The target is a DUF2958 domain-containing protein from Acidobacteriota, and the binder is an 89-residue minibinder.

Target sequence: MSELLPEKLKIALPKISAQDGSKNPTVFAVFQFPLSGWIWFVTEADSYEDDICFFGYVVGLEREWGYFCLSELESVDIEGVRVRRDVDHVQRPLSECLQKYGLVEN
Starting binder sequence: DEEVEDEIMAIVKEALEEMLENGDGDPKDVLEYIIELMSKLFPGISAESIKIIVIIAFFEVLRIIRRNAADDDDDGDDRRRRRRRLLRR

Predicted complex (target, then binder):
Amino acid sequence: MSELLPEKLKIALPKISAQDGSKNPTVFAVFQFPLSGWIWFVTEADSYEDDICFFGYVVGLEREWGYFCLSELESVDIEGVRVRRDVDHVQRPLSECLQKYGLVEN
Amino acid sequence: DEEVEDEIMAIVKEALEEMLENGDGDPKDVLEYIIELMSKLFPGISAESIKIIVIIAFFEVLRIIRRNAADDDDDGDDRRRRRRRLLRR
Repeated sequence: MSELLPEKLKIALPKISAQDGSKNPTVFAVFQFPLSGWIWFVTEADSYEDDICFFGYVVGLEREWGYFCLSELESVDIEGVRVRRDVDHVQRPLSECLQKYGLVEN
Repeated sequence: DEEVEDEIMAIVKEALEEMLENGDGDPKDVLEYIIELMSKLFPGISAESIKIIVIIAFFEVLRIIRRNAADDDDDGDDRRRRRRRLLRR
């Protein structure tokens, strides 16, 4: 069972497109790669070809909405360095997540 | 040093695109292979630095592949393309 997608989170995540009408969608989970500053703000998920496909706001080399799959994130396991889920995350709007993580522009 | 790290990034991205685009390799095995290869090619660079560079390149290459797949998908669902391009938030 994936630590990134516990059953409770899997049940809670709305299907892809469910938040299309929102200017400030609810973020249900935050994934981070500890050594790189990469952050995935997860808003939706759906099953896809024996995998789980997420939709969310991705902060990496650039900031961009996009798709990312569970198996891709779980492929990263270098001597215990893994993509991690913020276990203390409480569902909240993306704008609040960006503020919490210091990602709001001046 | 920064020039060397940029060179490693470019090499790794090209290799990852080739290997992941074909779809035959397990991403975990591809990562392990590329890390080992880069460690041999650049023995003066720390193993930790090589791993970080390769993993960042991996995230970036996958992002590009997923973006291209969404644009080229034959399911006819224009909503996915429009939503992504419009940055609906």

Every statement about binding here comes from computed structure predictions, not from laboratory measurement.

The first candidate carries Lys51Ser + Leu62Ser, both on binder helix 3, and is compared with the starting design as the incumbent. Lys51 lies against target Ile78 and forms a salt bridge with target Glu79; Leu62 rests on target Glu72. The pair is predicted to be beneficial, and the candidate becomes the incumbent. Both serines keep the Ile78 and Glu72 contacts, but the Glu79 salt bridge is gone. The pose also shifts: binder Ile56 and Glu60 now reach target Trp38 and Phe58 reaches Glu72, while Leu31 leaves Val76. Polar serine probably suits charged Glu72 better than leucine does, although the two substitutions are not separated.

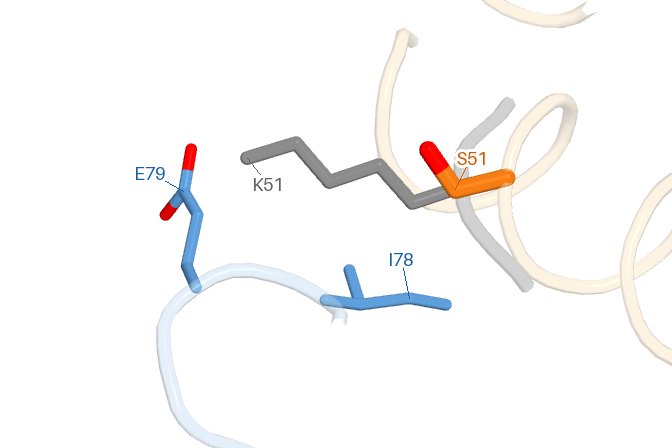
Close-up of Lys51Ser with target Ile78 and Glu79; the old side chain is gray, the new one orange and the target's residues blue. The close-ups each come from a single predicted structure, whose polar contacts are dashed; the text follows the consensus of the predictions, so the two can differ.

The next candidate combines Ile52Tyr + Ile56Val + Glu60Arg on helix 3 with Arg83Lys on helix 4. In the incumbent, Ile52 touches target Leu35, Ile56 and Glu60 both touch Trp38 and Leu61, and Arg83 lies against Phe55. The candidate scores far below the incumbent, which stays. The prediction settles on no dependable placement for this binder, so its new contacts cannot be read. Bulky tyrosine may be too large for the site of Ile52, but with four substitutions together the cause remains open.

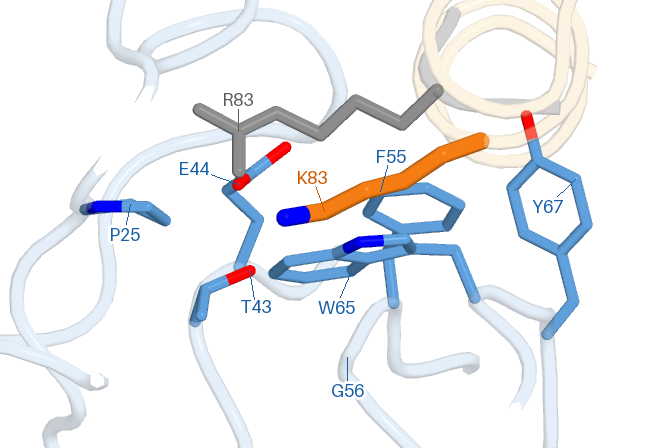
Close-up of Arg83Lys, the variant laid onto the earlier design's pose, with target residues including Phe55, Trp65 and Tyr67.

Lys28Asn + Arg85Tyr follows. Lys28, on helix 2, rests on target Ser75; Arg85, on helix 4, has no lasting target contact. The candidate is predicted to be deleterious, and the incumbent stays. The Asn28 side chain hydrogen-bonds to the backbone of target Asp77, and Tyr85 still touches nothing steadily. Elsewhere, Pro27 gains Ser75, Ile35 gains Ile78 and Ile56 gains Ser36, but Ser51 loses Ile78, Arg66 no longer lies against Glu72 and Ala70 loses Tyr67. One new hydrogen bond apparently does not repay the contacts lost in the shift.

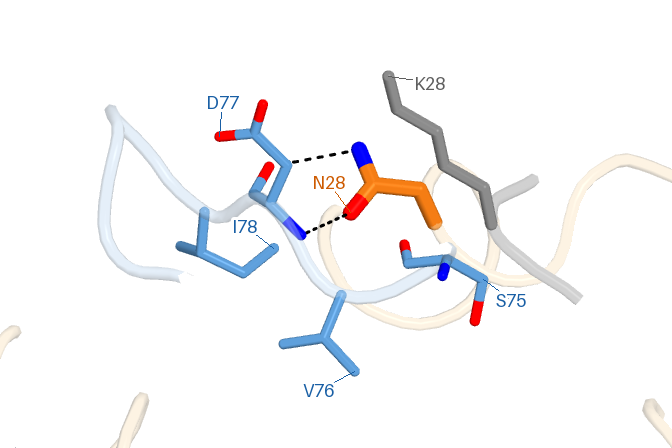
Close-up of Lys28Asn with target Ser75, Val76, Asp77 and Ile78.

Glu60His + Arg67Lys changes two helix 3 positions. Glu60 lies against target Trp38 and Leu61, whereas Arg67 has no steady partner in the incumbent. This pair is expected to hurt, so the incumbent is retained. His60 keeps Leu61 but loses Trp38, Lys67 remains without a steady contact, and Ile56 gains Ser36. The lost Trp38 contact is a plausible reason, though Arg67Lys cannot be excluded.

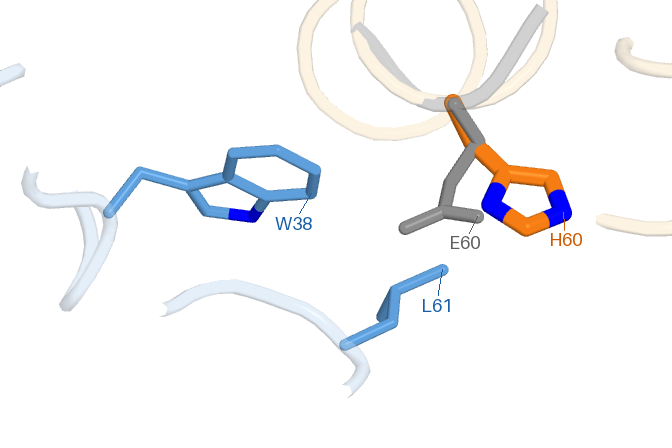
Close-up of Glu60His with target Trp38 and Leu61.

Ile55Leu + Arg85Glu pairs helix 3 with helix 4. Ile55 sits among target Phe33, Val76 and Ile78; Arg85 makes no steady contact. The candidate is predicted to be strongly harmful, and the incumbent remains. Leu55 touches the same three target residues and Glu85 touches none, while Glu60 loses Trp38 as the pose moves. These contacts do not account for so large a drop.

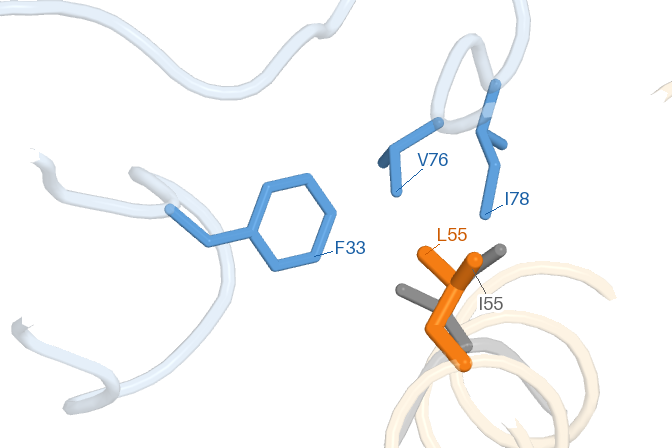
Close-up of Ile55Leu with target Phe33, Val76 and Ile78.

Phe59Leu + Arg88Leu comes next. Phe59, on helix 3, touches target Phe33, Trp38, Trp40, Val76 and Val83. Arg88, in the C-terminal loop, pairs with target Glu44 through a salt bridge and lies against Phe55 and Trp65. The candidate scores below the incumbent and is not carried forward. Leu59 keeps only the two tryptophans, and Leu88 has no steady contact; Phe58 gains Ser75 while Ile56 loses Trp38. The smaller, non-aromatic Leu59 likely fills the site less well, but the loss of Arg88's contacts may matter as much.

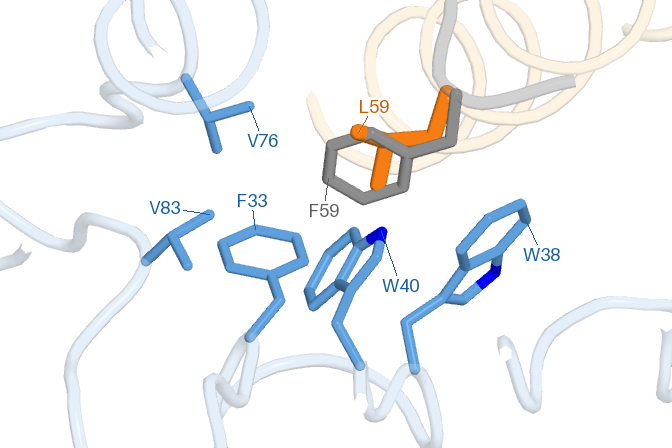
Close-up of Phe59Leu with target Phe33, Trp38, Trp40, Val76 and Val83.

Phe58Lys + Phe59Gly alters neighbouring residues on helix 3. Phe58 touches target Glu72 and Val76, and Phe59 has the five contacts just described. The candidate is predicted to be strongly deleterious, leaving the incumbent in place. No reliable pose emerges, so neither Lys58 nor Gly59 can be assigned contacts. Removing two aromatic side chains from a largely nonpolar patch is a likely reason, without showing which removal costs more.

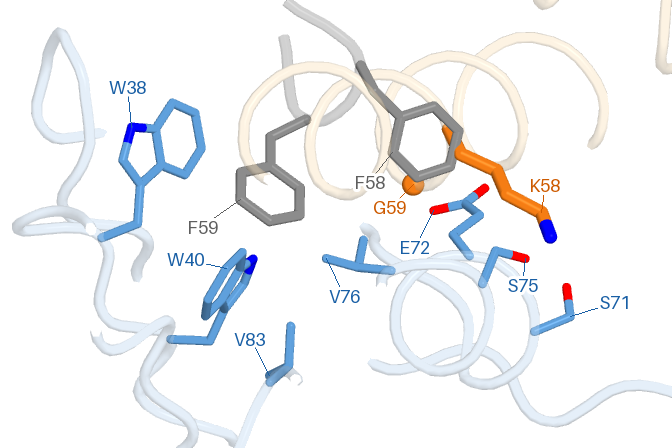
Close-up of Phe59Gly and Phe58Lys, the variant laid onto the earlier design's pose, with target residues including Trp38, Trp40, Glu72 and Val76.

Ile55Leu returns, now with Arg88Trp. Ile55 again starts from Phe33, Val76 and Ile78, and Arg88 from its salt bridge with Glu44 and its contacts with Phe55 and Trp65. The candidate falls far below the incumbent, which stays. Leu55 again preserves all three contacts, but Trp88 finds no steady partner. Uncharged tryptophan cannot replace the salt bridge to Glu44, which may explain part of the loss; the contacts at position 55 explain none of it.

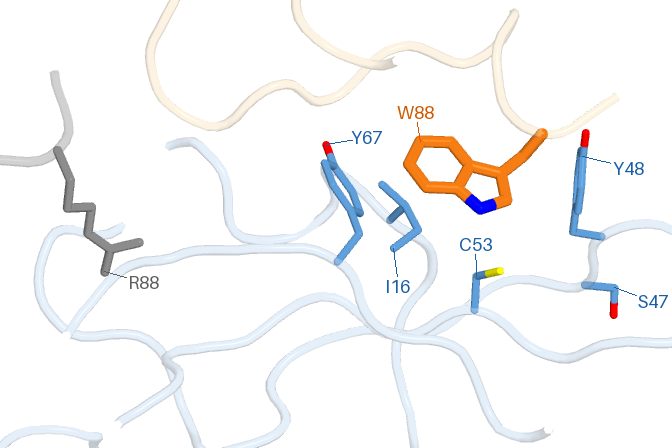
Close-up of Arg88Trp, the old binder laid onto the new pose, with target residues including Tyr48 and Tyr67.

Arg66His + Arg81Glu tests helix 3 and helix 4 together. Arg66 lies against target Tyr67, Cys69 and Glu72 and forms a salt bridge with Glu72; Arg81 only grazes target Asp20. The pair is predicted to be neutral, and the incumbent is kept. His66 still touches Tyr67 and Glu72 and hydrogen-bonds to Glu72, but loses Cys69. Glu81 has no steady contact, and Ala70 leaves Tyr67. The retained polar link to Glu72 may explain why so little changes.

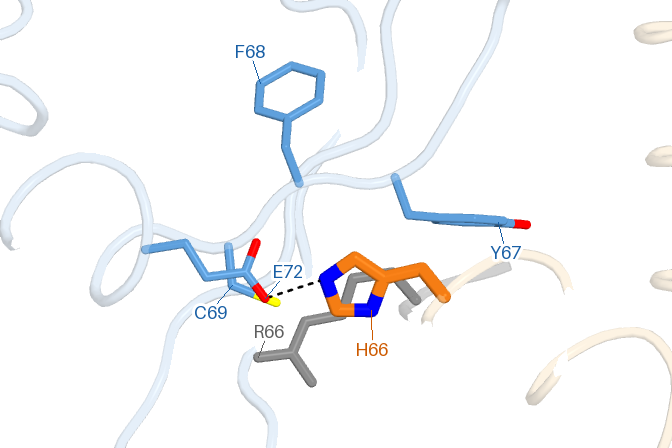
Close-up of Arg66His with target Tyr67, Phe68, Cys69 and Glu72.

Glu60Leu + Arg63Leu places two leucines on helix 3. Glu60 rests on target Trp38 and Leu61, and Arg63 forms a salt bridge with target Glu64. The candidate is expected to hurt badly, so the incumbent stands. The model gives no trustworthy pose, and new contacts cannot be described. The pair removes two charges at once, one of them engaged with Glu64, but the prediction does not show which change is responsible.

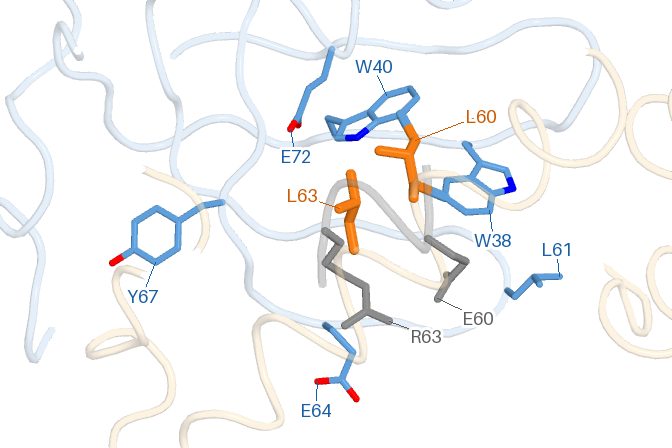
Close-up of Glu60Leu and Arg63Leu with target residues including Trp38, Leu61, Glu64 and Glu72.

Ile56Arg + Phe58Met also lies on helix 3. Ile56 touches target Trp38 and Leu61; Phe58 touches Glu72 and Val76. This candidate scores far below the incumbent, which is unchanged. Again the binder has no dependable predicted placement. A long, positively charged arginine is probably a poor fit beside Trp38 and Leu61, though the replacement of aromatic Phe58 by methionine could contribute.

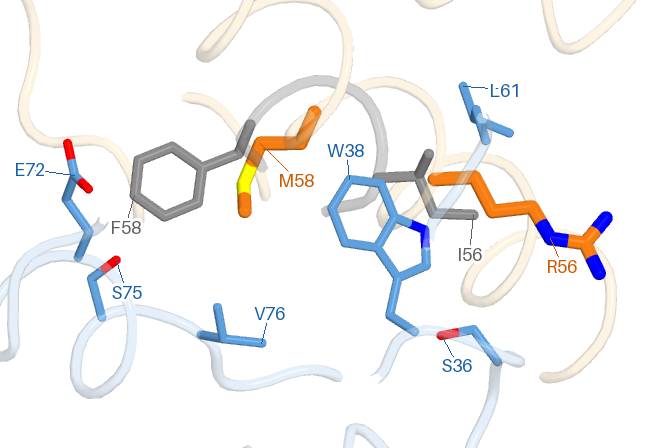
Close-up of Ile56Arg and Phe58Met with target residues including Trp38, Leu61, Glu72 and Val76.

Ile55Ala + Arg82Leu trims one side chain on helix 3 and removes a charge on helix 4. Ile55 contacts target Phe33, Val76 and Ile78, while Arg82 makes only a marginal contact with Asp20. The pair is predicted to be helpful, and the candidate becomes the incumbent. Ala55 keeps Phe33 and Ile78, and Leu82 now rests on target Tyr67. With the shift, Leu31 touches Val76, Ile56 gains Ser36 and Phe58 gains Ser75. Nonpolar Leu82 beside the aromatic ring of Tyr67 is a reasonable source of benefit, but Ile55Ala may be equally important.

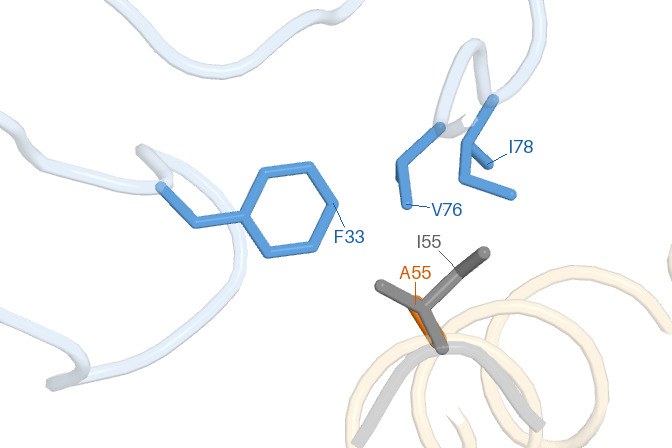
Close-up of Ile55Ala with target Phe33, Val76 and Ile78.

Asp73Met + Leu82Val is compared with this new incumbent. Asp73, near the end of helix 3, has no steady target contact; Leu82 lies against Tyr67. The candidate scores level with the incumbent, which is retained. Met73 also lacks a steady partner, and Val82 makes only light contact with Tyr67. Valine is smaller than leucine but still nonpolar, which may be why the weaker contact has little predicted cost.

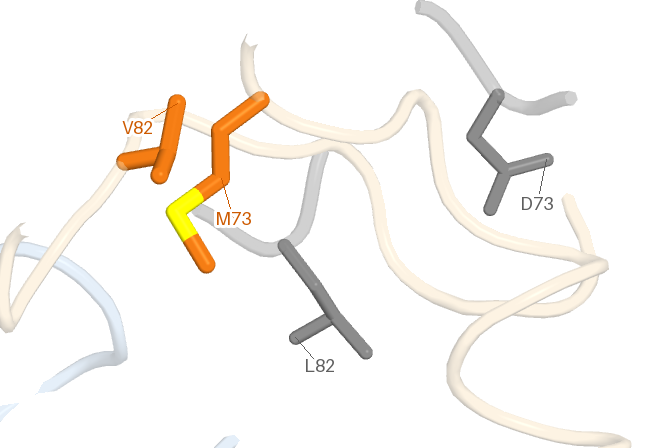
Close-up of Leu82Val and Asp73Met, the old binder laid onto the new pose, with no target residue close enough to be drawn.

Phe59Leu appears again, here with Asp73Gly. Phe59 still spans target Phe33, Trp38, Trp40, Val76 and Val83, and Asp73 remains free of steady contacts. The candidate is predicted to be strongly harmful; the incumbent stays. Leu59 holds both tryptophans and Val76 but loses Phe33 and Val83, Gly73 touches nothing steadily, and Leu31 leaves Val76. The smaller side chain at position 59 again offers a likely reason, with a possible contribution from glycine's flexibility in the helix.

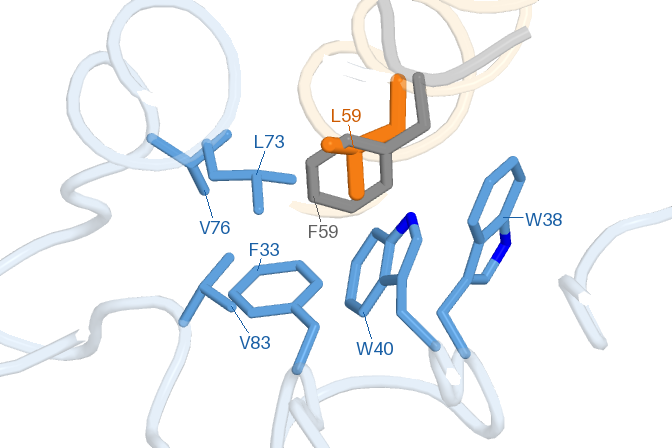
Close-up of Phe59Leu with target residues including Phe33, Trp38, Trp40, Val76 and Val83.

Glu60Trp + Arg83Leu returns to two earlier positions. Glu60 lies against target Trp38 and Leu61. Arg83, on helix 4, makes a hydrogen bond to target Tyr67 through its own backbone. The candidate is predicted to be very deleterious, and the incumbent remains. No firm pose is available from which to read contacts for Trp60 or Leu83. Tryptophan is much larger than glutamate and may not fit at position 60, but Arg83Leu is not tested separately.

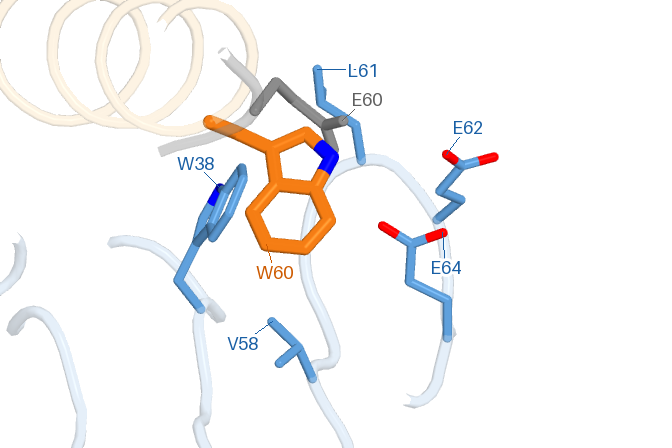
Close-up of Glu60Trp with target residues including Trp38, Leu61 and Glu64.

Ile56Asp + Arg63Leu + Asp78His + Arg85Ile makes two changes on helix 3 and two on helix 4. Ile56 touches target Ser36, Trp38 and Leu61; Arg63 forms a salt bridge with Glu64; Asp78 and Arg85 have no steady target contacts. The combination is expected to help, and it becomes the incumbent. Asp56 hydrogen-bonds to Ser36 and Trp38. Leu63 gives up the salt bridge but lies against Trp38, Val58, Glu64, Gly66 and Phe68. His78 and Ile85 remain without steady contacts, Met9 gains Leu61, and Glu60 comes near like-charged Glu64. Leu63's broad contact with nonpolar residues plausibly contributes, though no substitution is isolated.

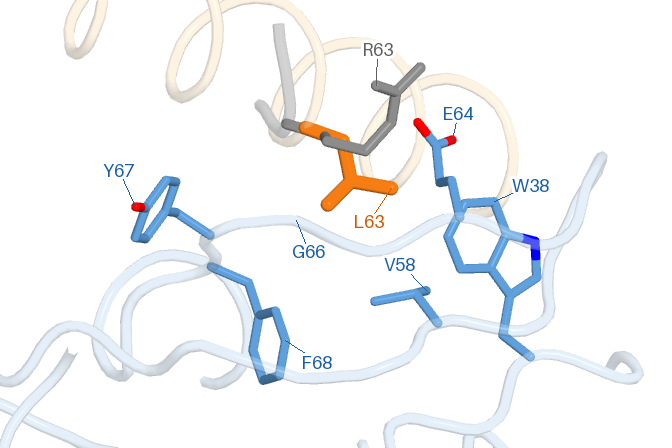
Close-up of Arg63Leu with target residues including Trp38, Val58, Glu64, Gly66 and Phe68.

Arg66Ala + Arg89Thr removes two arginines. Arg66 contacts target Tyr67, Cys69 and Glu72 and has its salt bridge with Glu72; Arg89, in the C-terminal loop, lies against Trp65. The candidate scores far below the incumbent, which stays. Ala66 retains only a slight contact with Tyr67, Thr89 has no steady partner, and Ser62 loses Glu72. Short, uncharged alanine cannot maintain the salt bridge, a likely part of the cost alongside the lost Trp65 contact.

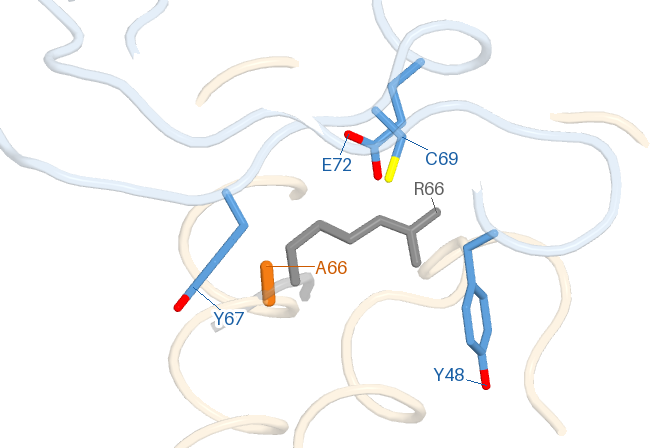
Close-up of Arg66Ala with target Tyr48, Tyr67, Cys69 and Glu72.

Leu31Ile + Arg66Gln joins helix 2 and helix 3. Leu31 rests on target Val76, and Arg66 has the same contacts and salt bridge as before. The pair is predicted to be strongly harmful, so the incumbent holds. The model does not place this binder reliably, leaving the new contacts unknown. Glutamine is polar but uncharged, so it cannot form the salt bridge to Glu72; whether Leu31Ile adds to the loss is unclear.

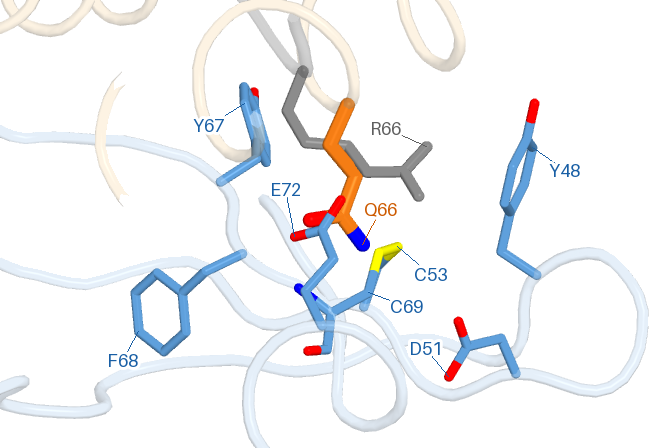
Close-up of Arg66Gln, the variant laid onto the earlier design's pose, with target residues including Tyr67, Cys69 and Glu72.

Met9Phe + Asp56Ser + Phe58Arg + Leu63Trp spans helices 1 and 3. Met9 touches target Leu61; Asp56 hydrogen-bonds to Ser36 and Trp38; Phe58 touches Glu72, Ser75 and Val76; Leu63 lies against Trp38, Val58, Glu64, Gly66 and Phe68. The candidate is predicted to be severely deleterious, and the incumbent is kept. Phe9 retains Leu61, but Ser56 makes only slight contact with Ser36 and Trp38. Arg58 hydrogen-bonds to Ser75 and keeps Val76 but loses Glu72. Trp63 gains Trp65 while losing Trp38 and Phe68, and Glu60 moves away from Glu64. Weaker contact around Trp38 is one likely factor among four simultaneous changes.

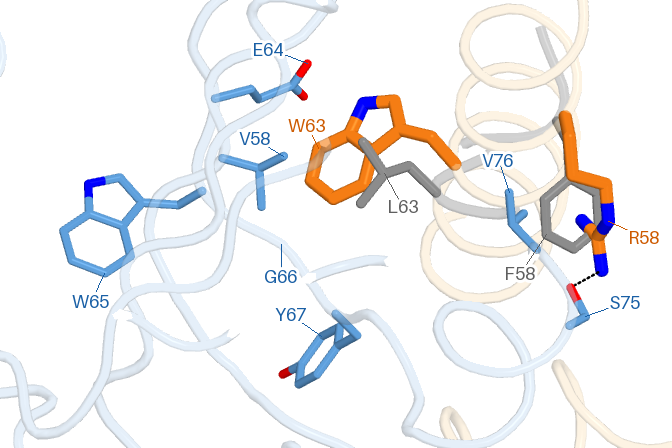
Close-up of Leu63Trp and Phe58Arg with target residues including Val58, Glu64, Trp65, Ser75 and Val76.

The overall best is therefore the candidate with Ile56Asp + Arg63Leu + Asp78His + Arg85Ile, which also carries Lys51Ser, Leu62Ser, Ile55Ala and Arg82Leu. It is predicted to be far better than the starting design.

Final binder sequence: DEEVEDEIMAIVKEALEEMLENGDGDPKDVLEYIIELMSKLFPGISAESISIIVADAFFEVSLIIRRNAADDDDDGDHRRRLRRILLRR

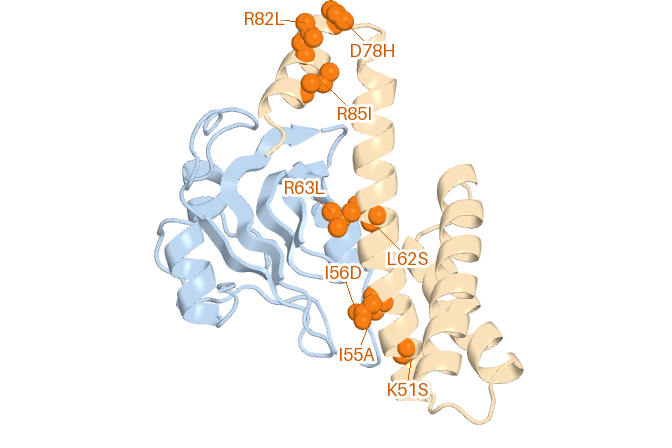
The whole final complex, with the target pale blue, the binder pale orange and the side chains that differ from the start as orange spheres.

The predictions favor a binder whose helix 3 carries most of the interface. At its centre, position 59 favors a large aromatic side chain: Phe59 meets target Phe33, Trp38, Trp40, Leu73, Val76 and Val83, and every candidate with leucine or glycine there scores lower. Phe58 also appears worth keeping, since lysine, methionine and arginine occur only in losing combinations. Position 66 favors a side chain that can hold target Glu72. Arginine does so, histidine is tolerated in its one pairing, and alanine and glutamine accompany large losses.

Around this core, the best design uses small Ala55, whereas leucine there belongs to two strongly harmful pairs. It combines Asp56, which hydrogen-bonds to target Ser36 and Trp38, with nonpolar Leu63. That leucine is not favorable in every setting, because it also occurs in the failed pair with Glu60Leu. Glu60 is best left alone: arginine, histidine, leucine and tryptophan all appear in candidates that score below the incumbent, despite the nearby like charge of target Glu64. Serines at positions 51 and 62 are favored as a pair.

On helix 4, a nonpolar residue at position 82 seems suitable near target Tyr67. In the C-terminal loop, Arg88 and Arg89 are prudent to retain, since their replacements occur only in losing pairs. The main things to avoid are shrinking Phe59, removing the polar partner for Glu72, and placing bulky residues at position 60. Most of these lessons come from combined substitutions, so the contribution of each position remains provisional.